# Fitting an antibody to the helices and strand edge of ArsD

The antibody Fv studied here covers a surface of ArsD, an arsenical resistance operon transcriptional repressor from Enterococcus, where a short strand near the C-terminus lies beside helices bearing aromatic and aliphatic side chains.

Target: MIISYYVFDQIDDEELFIFKSLHEDFATKEFYNRTNVKKLETNLFILSNSIKPFIENSEIFELLRREDIKSLPIIEIDKQIVKIGNYLSLEELSELTGIGMSVQRKD

Starting design: VH: QITLKESGPTLVKPTQTLTLTCTFSGFSLSEDGVAISWIRQPPGKALEWLASILYNGLIFYNPSLKSRLTVTKDTSKNQVVLTMTNMDPVDTATYYCARSQGPYLVYWGQGTLVTVSS VL: DIQMTQSPSSLSTSVGDRVTITCRASQDISKYLAWYQQKPGKAPKLLIYDATNLKSGVASRFSGSGSGTDFTFTISSLQPEDVATYFCQQGSPIAATFGQGTKLEIK

Backbone model:
């Protein structure tokens, strides 16, 4: 399973922070992939950093051409767009992965 | 020398909320790759993993218990707190906190027996 | 969810005897299995990690073997201080699963 986030920039948002934390935890994903038949891969593409991933994906590019940055964030799962203009919720991420999750952003 | 110790009530009534604190020394939860896990063991039964909190603030829960569990950390106090709601007599167990090294639980607290009874 | 099935559930044998305990995973877990010793009223102690590796400071009479789904824990010559319950664990930071345990006693 490939979960790809296409975002404009990195904002202070709880739902984005949860995904970023999972995305940056390479050890956890490596272990998940060794113990599950369904592999987990995550991508985070940031338009303000690089336009290249957005141009290389024709569906994403067409949405940006038509809707501009209002279409962001766009979430793909296995190359299928599942969200436009919103992040996945904690509950949605947990259901997709089978992982019970939360995050503590600040002590 | 790495140590962990569980603290909290030893007797809880049904429906009450359990709060346990893990206080540790010899390391910081802010260190890269560090995780603290909560595990329980009912008398005479197998260990059951409850939750883990990672250095980056990501928390993983046993999916069957997720709706009842909350874990928080206080890095400056070297503490991790487990909260478990709606306690029932079947939740009677020894509760442990442990520090992982990779996927394995290397450093364990002594455990605290929590009895859930009227 | 990975289930760990351990056998026997209890074992009574003599000092000096060879002890063998088995653990089976419901799915291929590669080498990611640990063995723990737990004495009455105490926390578990890690003995063996990654199926075969002896933890530093653990006596050389303890060993582990296997990979995939079938794993074996061995005490080459039972000592009086080895009276304990022994658990296997599927090593995971997100879904740790434990065997039911084997209670080891001396005749």

Structures and outcomes alike are computed rather than measured, with each effect resting on a prediction about the interface. Numbering runs sequentially along each chain, without an antibody numbering scheme.

At the start, heavy-chain Gly57, Ile59 and Tyr61 in CDR-H2 pair backbone to backbone with target Gln104, Ser102 and Gly100. Between them, heavy-chain Leu58 and Phe60 reach toward the helices, while light-chain CDR-L3 lies against target Phe31.

## 1. Heavy-chain Y61R

Heavy-chain Y61R, applied to this binder, yields a looser predicted binder. Tyr61 lies along target Gly100, Met101 and Ser102 and hydrogen-bonds to Ser102, whereas the arginine variant cannot be placed reliably. A flexible, charged side chain probably substitutes poorly for a flat ring against the strand. The starting design stays.

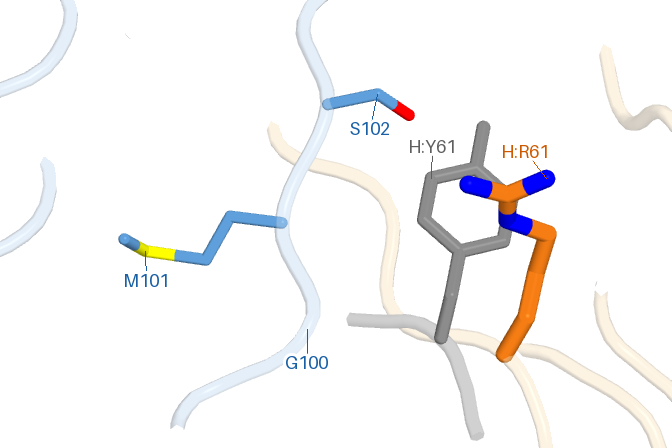
Heavy-chain Y61R beside target Gly100, Met101 and Ser102, with the old side chain gray, the new one orange and the target's residues blue. Here and below, any dashes link polar atoms that lie close in one sampled model; the text goes by what most predictions agree on, which may be fewer bonds.

## 2. Heavy-chain L58D

Per the model, heavy-chain L58D probably impairs recognition severely. Leu58 rests against target Ser21, and with aspartate no dependable binding arrangement emerges. The likely cost is taking a carboxylate out of water beside largely nonpolar helix residues. Leucine is retained.

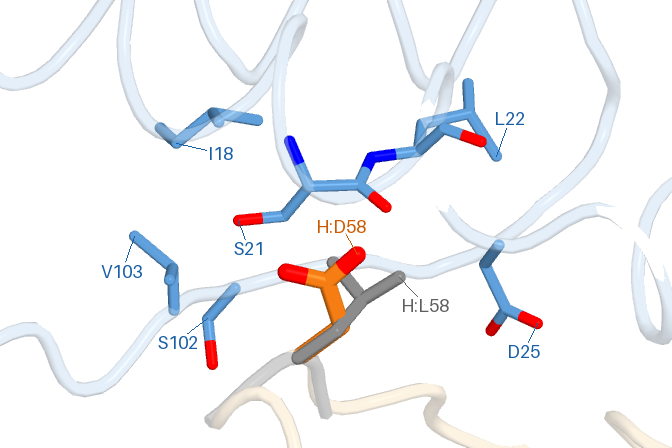
Heavy-chain L58D, overlaid on the earlier pose, near target Ile18, Ser21, Leu22 and Asp25.

## 3. Light-chain S92D

If light-chain S92D is made, predicted binding is likely to be better. This CDR-L3 position touches target Phe31 both before and after, so its own contacts do not explain the gain. Elsewhere, heavy-chain Tyr55 gains a hydrogen bond to target Asp25, which may contribute. The variant becomes the running best.

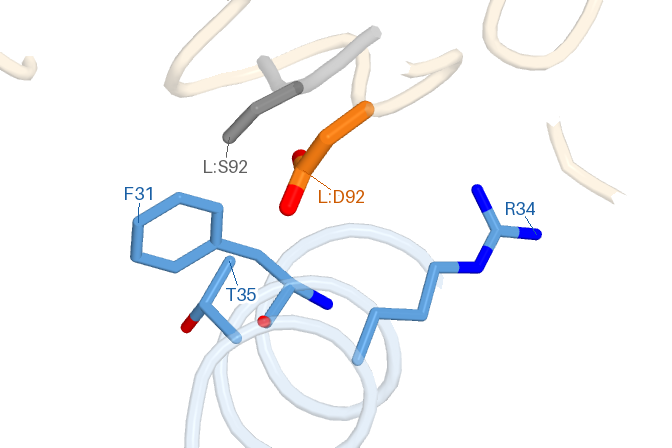
Light-chain S92D near target Phe31, Arg34 and Thr35.

## 4. Heavy-chain F60L

If heavy-chain F60L is applied, binding is expected to go down. Phe60 spans target Thr28, Ile99 and Met101, but leucine reaches only Thr28. The smaller side chain seems unable to bridge helix and strand, and new light-chain contacts around target Arg34 and Thr35 do not compensate. Phenylalanine stays.

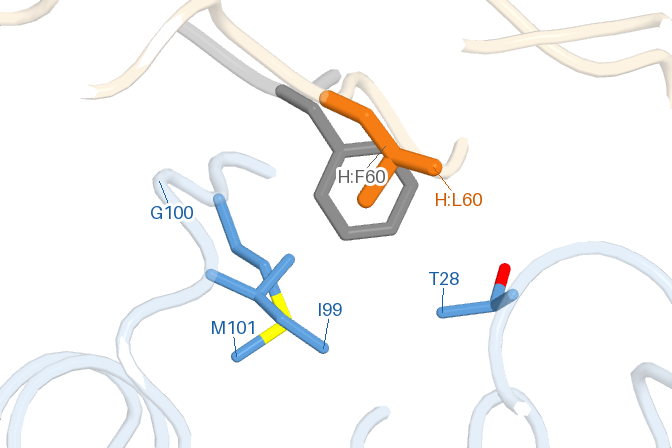
Heavy-chain F60L among target Thr28, Ile99 and Met101.

## 5. Light-chain D92S/I94F

Light-chain D92S/I94F yields a looser binder in the prediction. Ser92 still touches target Phe31, while position 94 trades Phe31 for target Thr28, Tyr32 and Ile99. The bond from heavy-chain Tyr55 to target Asp25 disappears. Broader contact evidently need not mean a better fit, though neither swap can be blamed alone. Both are dropped.

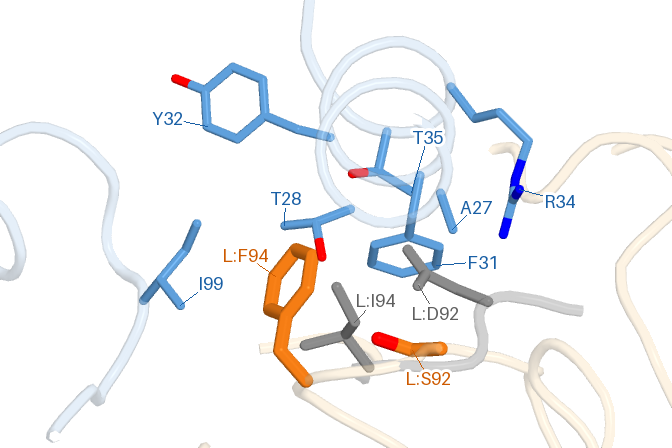
Light-chain D92S/I94F near target Thr28, Phe31, Tyr32 and Ile99.

## 6. Heavy-chain L58E

Per the model, heavy-chain L58E probably impairs recognition greatly. Leu58 now leans on target Ile18, and the glutamate variant finds no convincing placement. A longer acid fails as aspartate does, suggesting that charge is the problem more than reach. The running best is unchanged.

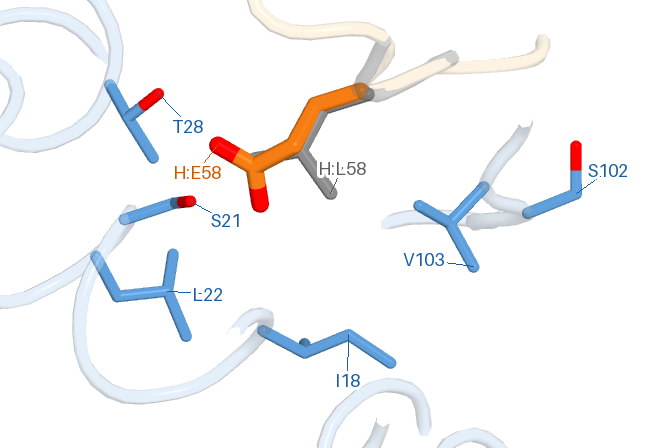
Heavy-chain L58E, overlaid on the earlier pose, near target Ile18, Ser21 and Leu22.

## 7. Heavy-chain L58I

With heavy-chain L58I, modelled binding is likely to be better. The contact moves from target Ile18 to Phe17. Isoleucine keeps the position nonpolar but branches closer to the backbone, a shape that may suit this helix face. The swap is carried forward.

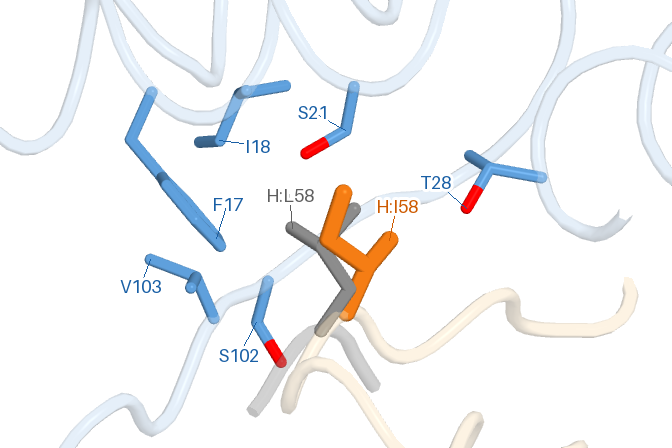
Heavy-chain L58I beside target Phe17, Ile18 and Ser21.

## 8. Heavy-chain N56F

If heavy-chain N56F is applied, computed binding goes down sharply. Asn56 in CDR-H2 hydrogen-bonds to target Thr28, whereas phenylalanine merely grazes target Phe17 and Asp25. Neighbouring heavy-chain Tyr55, Ile58 and Ile59 lose contacts too. The ring apparently removes a useful polar link and disturbs the loop, so asparagine stays.

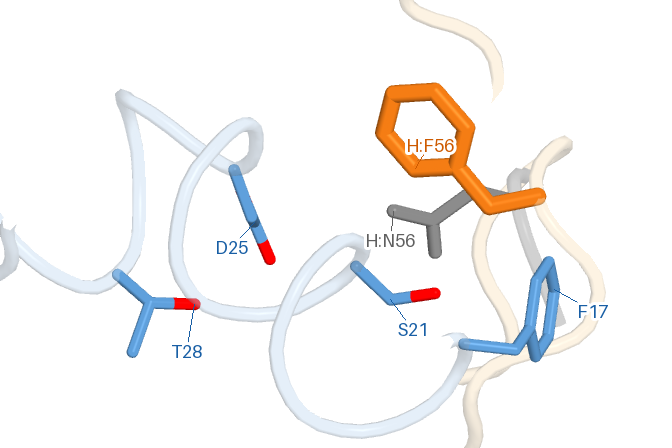
Heavy-chain N56F near target Phe17, Asp25 and Thr28.

## 9. Light-chain N53S/D92S

Light-chain N53S/D92S yields a far looser predicted binder. Position 53 in CDR-L2 has no lasting target contact either way, and position 92 moves from target Arg34 to Phe31. The heavy chain loses contacts with target Phe17, Asp25 and Phe31, so the damage may be indirect. Neither swap is kept.

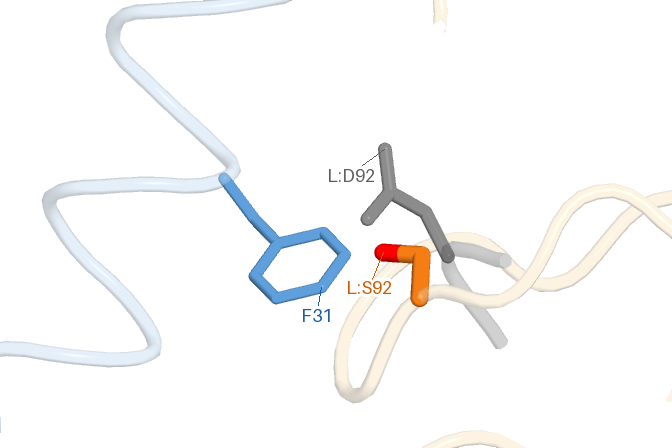
Light-chain D92S beside target Phe31, with the earlier binder overlaid on the new pose.

## 10. Heavy-chain Y55T / light-chain I94T

Per the model, heavy-chain Y55T with light-chain I94T probably enhances recognition. Heavy-chain Thr55 gives up tyrosine's bond to target Asp25, showing that bond to be dispensable here. Light-chain position 94 leaves target Thr35 to sit against Thr28 and Ile99 and hydrogen-bond to target Tyr32, a mixed role that suits threonine's methyl and hydroxyl groups.

The binder also shifts, bringing heavy-chain Ile58 and Phe60 onto target Leu22. Both swaps enter the running best, and the credit cannot be divided.

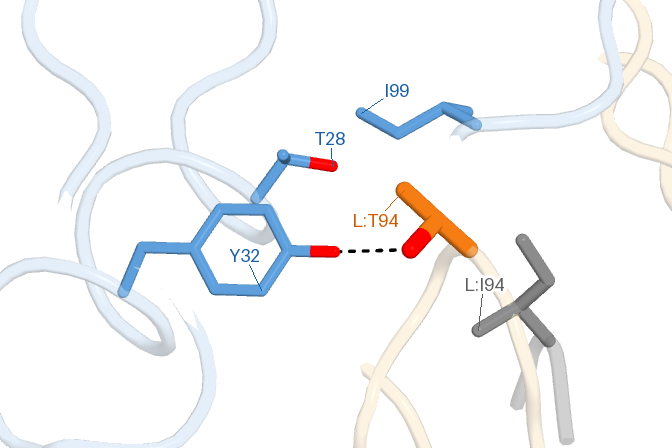
Light-chain I94T near target Thr28, Tyr32 and Ile99, with the earlier binder overlaid on the new pose.

## 11. Heavy-chain I53T / light-chain D92M

If heavy-chain I53T and light-chain D92M are made, predicted binding is likely to be much poorer. Light-chain Asp92 now touches target Phe31 and hydrogen-bonds to target Tyr32, while methionine only brushes Thr35. Heavy-chain position 53 loses its faint contact with target Gln104. The binder moves, and the salt bridge from heavy-chain Lys73 to target Asp107 breaks. These lost polar links may explain the decline, and the pair is discarded.

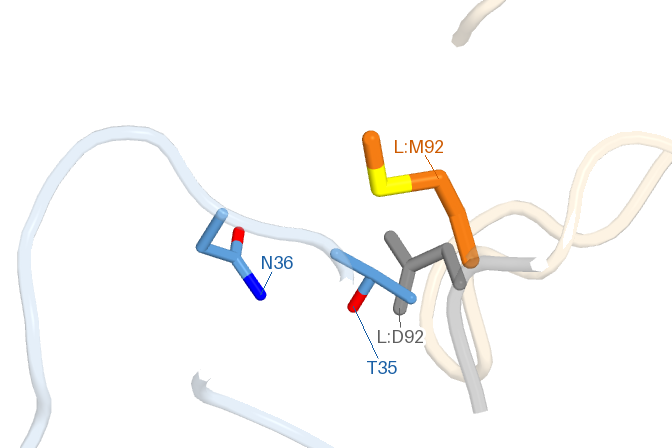
Light-chain D92M near target Thr35 and Asn36, with the earlier binder overlaid on the new pose.

## 12. Heavy-chain T55Y / light-chain D92S

If heavy-chain T55Y and light-chain D92S are applied, binding is expected to fall steeply. The restored tyrosine does not recover its bond to target Asp25. The serine keeps target Phe31 but loses Tyr32, and the heavy chain lets go of target Leu22. Either reversion could be responsible, and neither is retained.

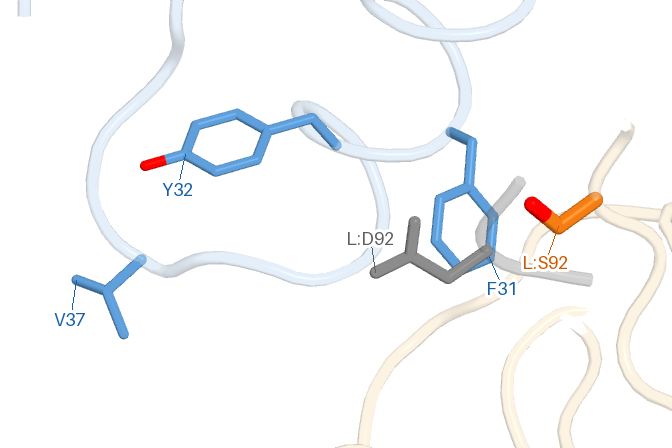
Light-chain D92S near target Phe31, Tyr32 and Val37.

## 13. Heavy-chain L105K / light-chain D92S

Heavy-chain L105K with light-chain D92S yields a tighter predicted binder. Position 105 in CDR-H3 makes no persistent target contact as either residue, and light-chain Ser92 again forfeits the bond to target Tyr32. This time, however, the binder reseats: heavy-chain Trp49 meets target Phe31 and Ile99, and heavy-chain Ser52 also reaches Phe31.

The gain plausibly comes from this new packing. Since D92S also appears in losing pairs, its effect cannot be read apart from its partner. Both swaps are carried forward.

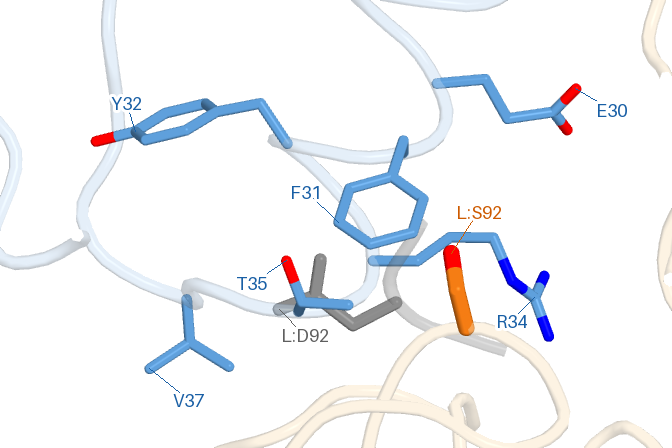
Light-chain D92S near target Glu30, Phe31, Tyr32 and Arg34.

## 14. Light-chain I29P/Q90H

Per the model, light-chain I29P/Q90H probably leaves recognition intact. Proline in CDR-L1 loses isoleucine's contact with target Val37. Histidine in CDR-L3 preserves glutamine's hydrogen bond to the backbone of target Arg34 and adds contact with Thr35. The changes may cancel or both be minor, and the running best stands.

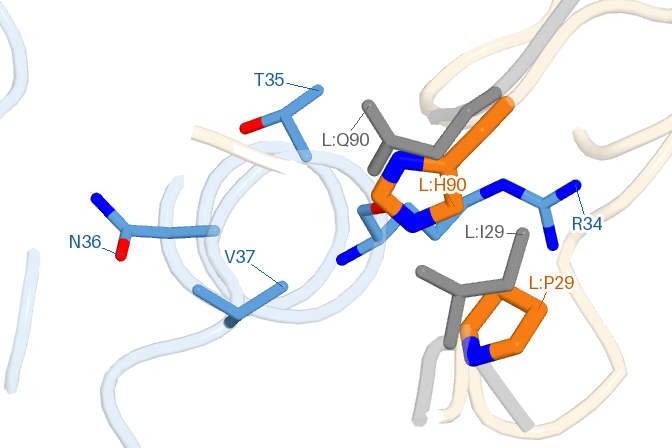
Light-chain I29P/Q90H near target Arg34, Thr35 and Val37.

## 15. Light-chain G91N/A95L

With light-chain G91N/A95L, computed binding is likely to be far poorer. Asn91 presses on target Arg34 and Thr35, which glycine only skims, and Leu95 adds Thr35 to alanine's contact with target Phe31. Yet light-chain Ser92 and Ala96 lose their contacts, suggesting that the added bulk crowds CDR-L3. The small residues stay.

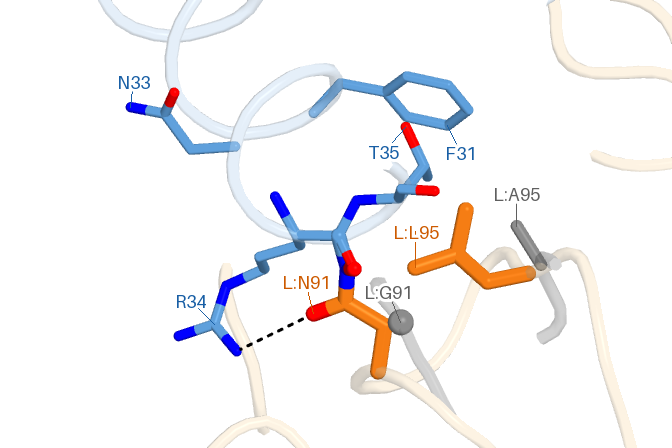
Light-chain G91N/A95L beside target Phe31, Arg34 and Thr35.

## 16. Heavy-chain Y61R / light-chain A96I

If heavy-chain Y61R and light-chain A96I are applied, predicted binding drops sharply. Beforehand, the tyrosine lies along the target strand and the alanine touches target Thr35; afterwards, the complex is too uncertain to interpret. Trial 1 makes arginine a suspect, although isoleucine may add to the harm. Both are rejected.

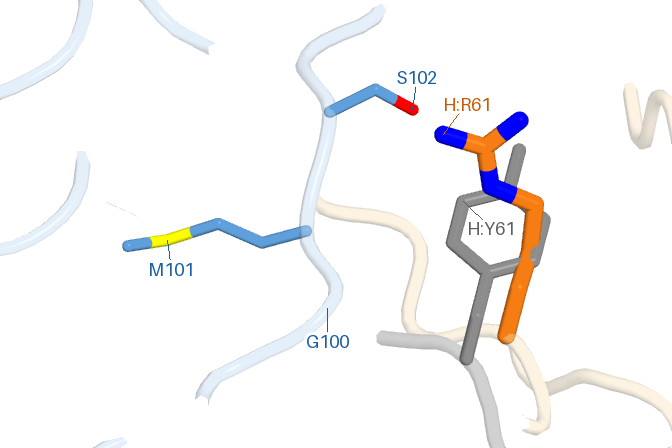
Heavy-chain Y61R beside target Gly100, Met101 and Ser102.

## 17. Heavy-chain F60I

Heavy-chain F60I yields a looser modelled binder. Phe60 now nestles among target Thr28, Phe31, Tyr32, Ile99 and Met101, and isoleucine keeps only Phe31 and Ile99. As with leucine, nonpolar character seems insufficient without the ring's breadth. Phenylalanine remains.

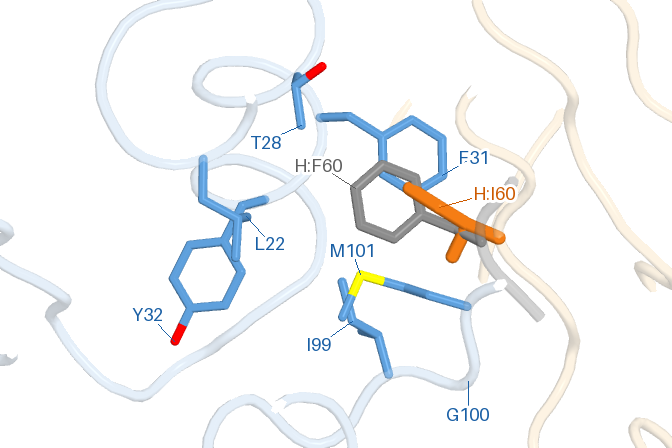
Heavy-chain F60I among target Thr28, Phe31, Tyr32, Ile99 and Met101.

## 18. Heavy-chain G57T

Per the model, heavy-chain G57T probably impairs recognition badly. Threonine keeps the backbone pairing with target Gln104 and adds a hydrogen bond to target Ser21. However, heavy-chain Ile58 loses target Phe17, Ile18 and Val103, and heavy-chain Asp32 approaches the like-charged target Asp25. A side chain here appears to lever its neighbour out of place, so glycine is kept.

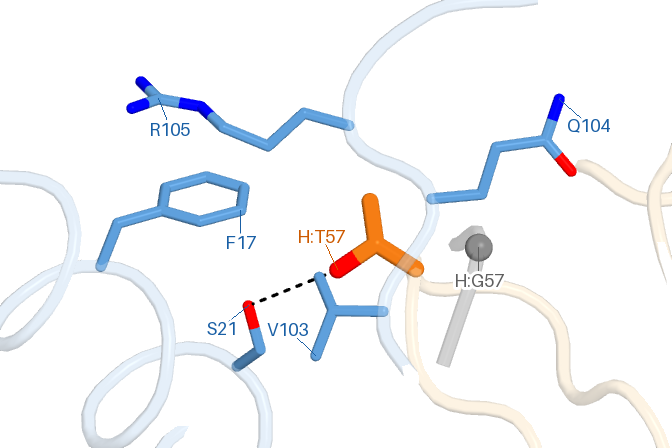
Heavy-chain G57T near target Phe17, Ser21, Val103 and Gln104.

## What this target wants

The overall best comes from trial 13 and is predicted to bind far better than the start. It carries heavy-chain Y55T/L58I/L105K and light-chain I94T, with light-chain position 92 back at serine.

Final design: VH: QITLKESGPTLVKPTQTLTLTCTFSGFSLSEDGVAISWIRQPPGKALEWLASILTNGIIFYNPSLKSRLTVTKDTSKNQVVLTMTNMDPVDTATYYCARSQGPYKVYWGQGTLVTVSS VL: DIQMTQSPSSLSTSVGDRVTITCRASQDISKYLAWYQQKPGKAPKLLIYDATNLKSGVASRFSGSGSGTDFTFTISSLQPEDVATYFCQQGSPTAATFGQGTKLEIK

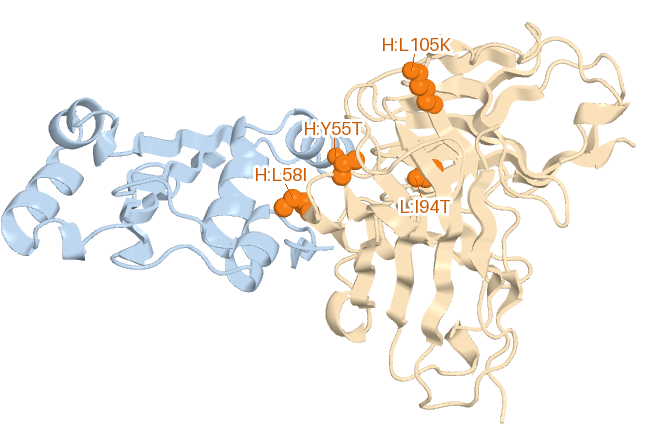
The final complex, with the target pale blue, the binder pale orange and side chains that differ from the start as orange spheres.

The predictions favor an interface carried by CDR-H2, with heavy-chain Gly57, Ile59 and Tyr61 paired along the target strand. Within that loop they favor a small hydrogen-bonding residue at 56, glycine at 57, nonpolar isoleucine at 58, and aromatic rings at 60 and 61. Around it, heavy-chain Trp49 and a compact CDR-L3 enclose target Phe31, while salt bridges join heavy-chain Lys73 to target Asp107 and light-chain Asp50 to target Arg34. Heavy-chain Thr55 and Lys105 and light-chain Thr94 are supported only as parts of paired swaps, and the choice of serine or aspartate at light-chain 92 appears to depend on context.

In the heavy chain, the predictions argue against a bulky ring at 56, threonine at 57, acids at 58, smaller aliphatic residues at 60 and arginine at 61. In the light chain, they argue against enlarging positions 91 and 95 together.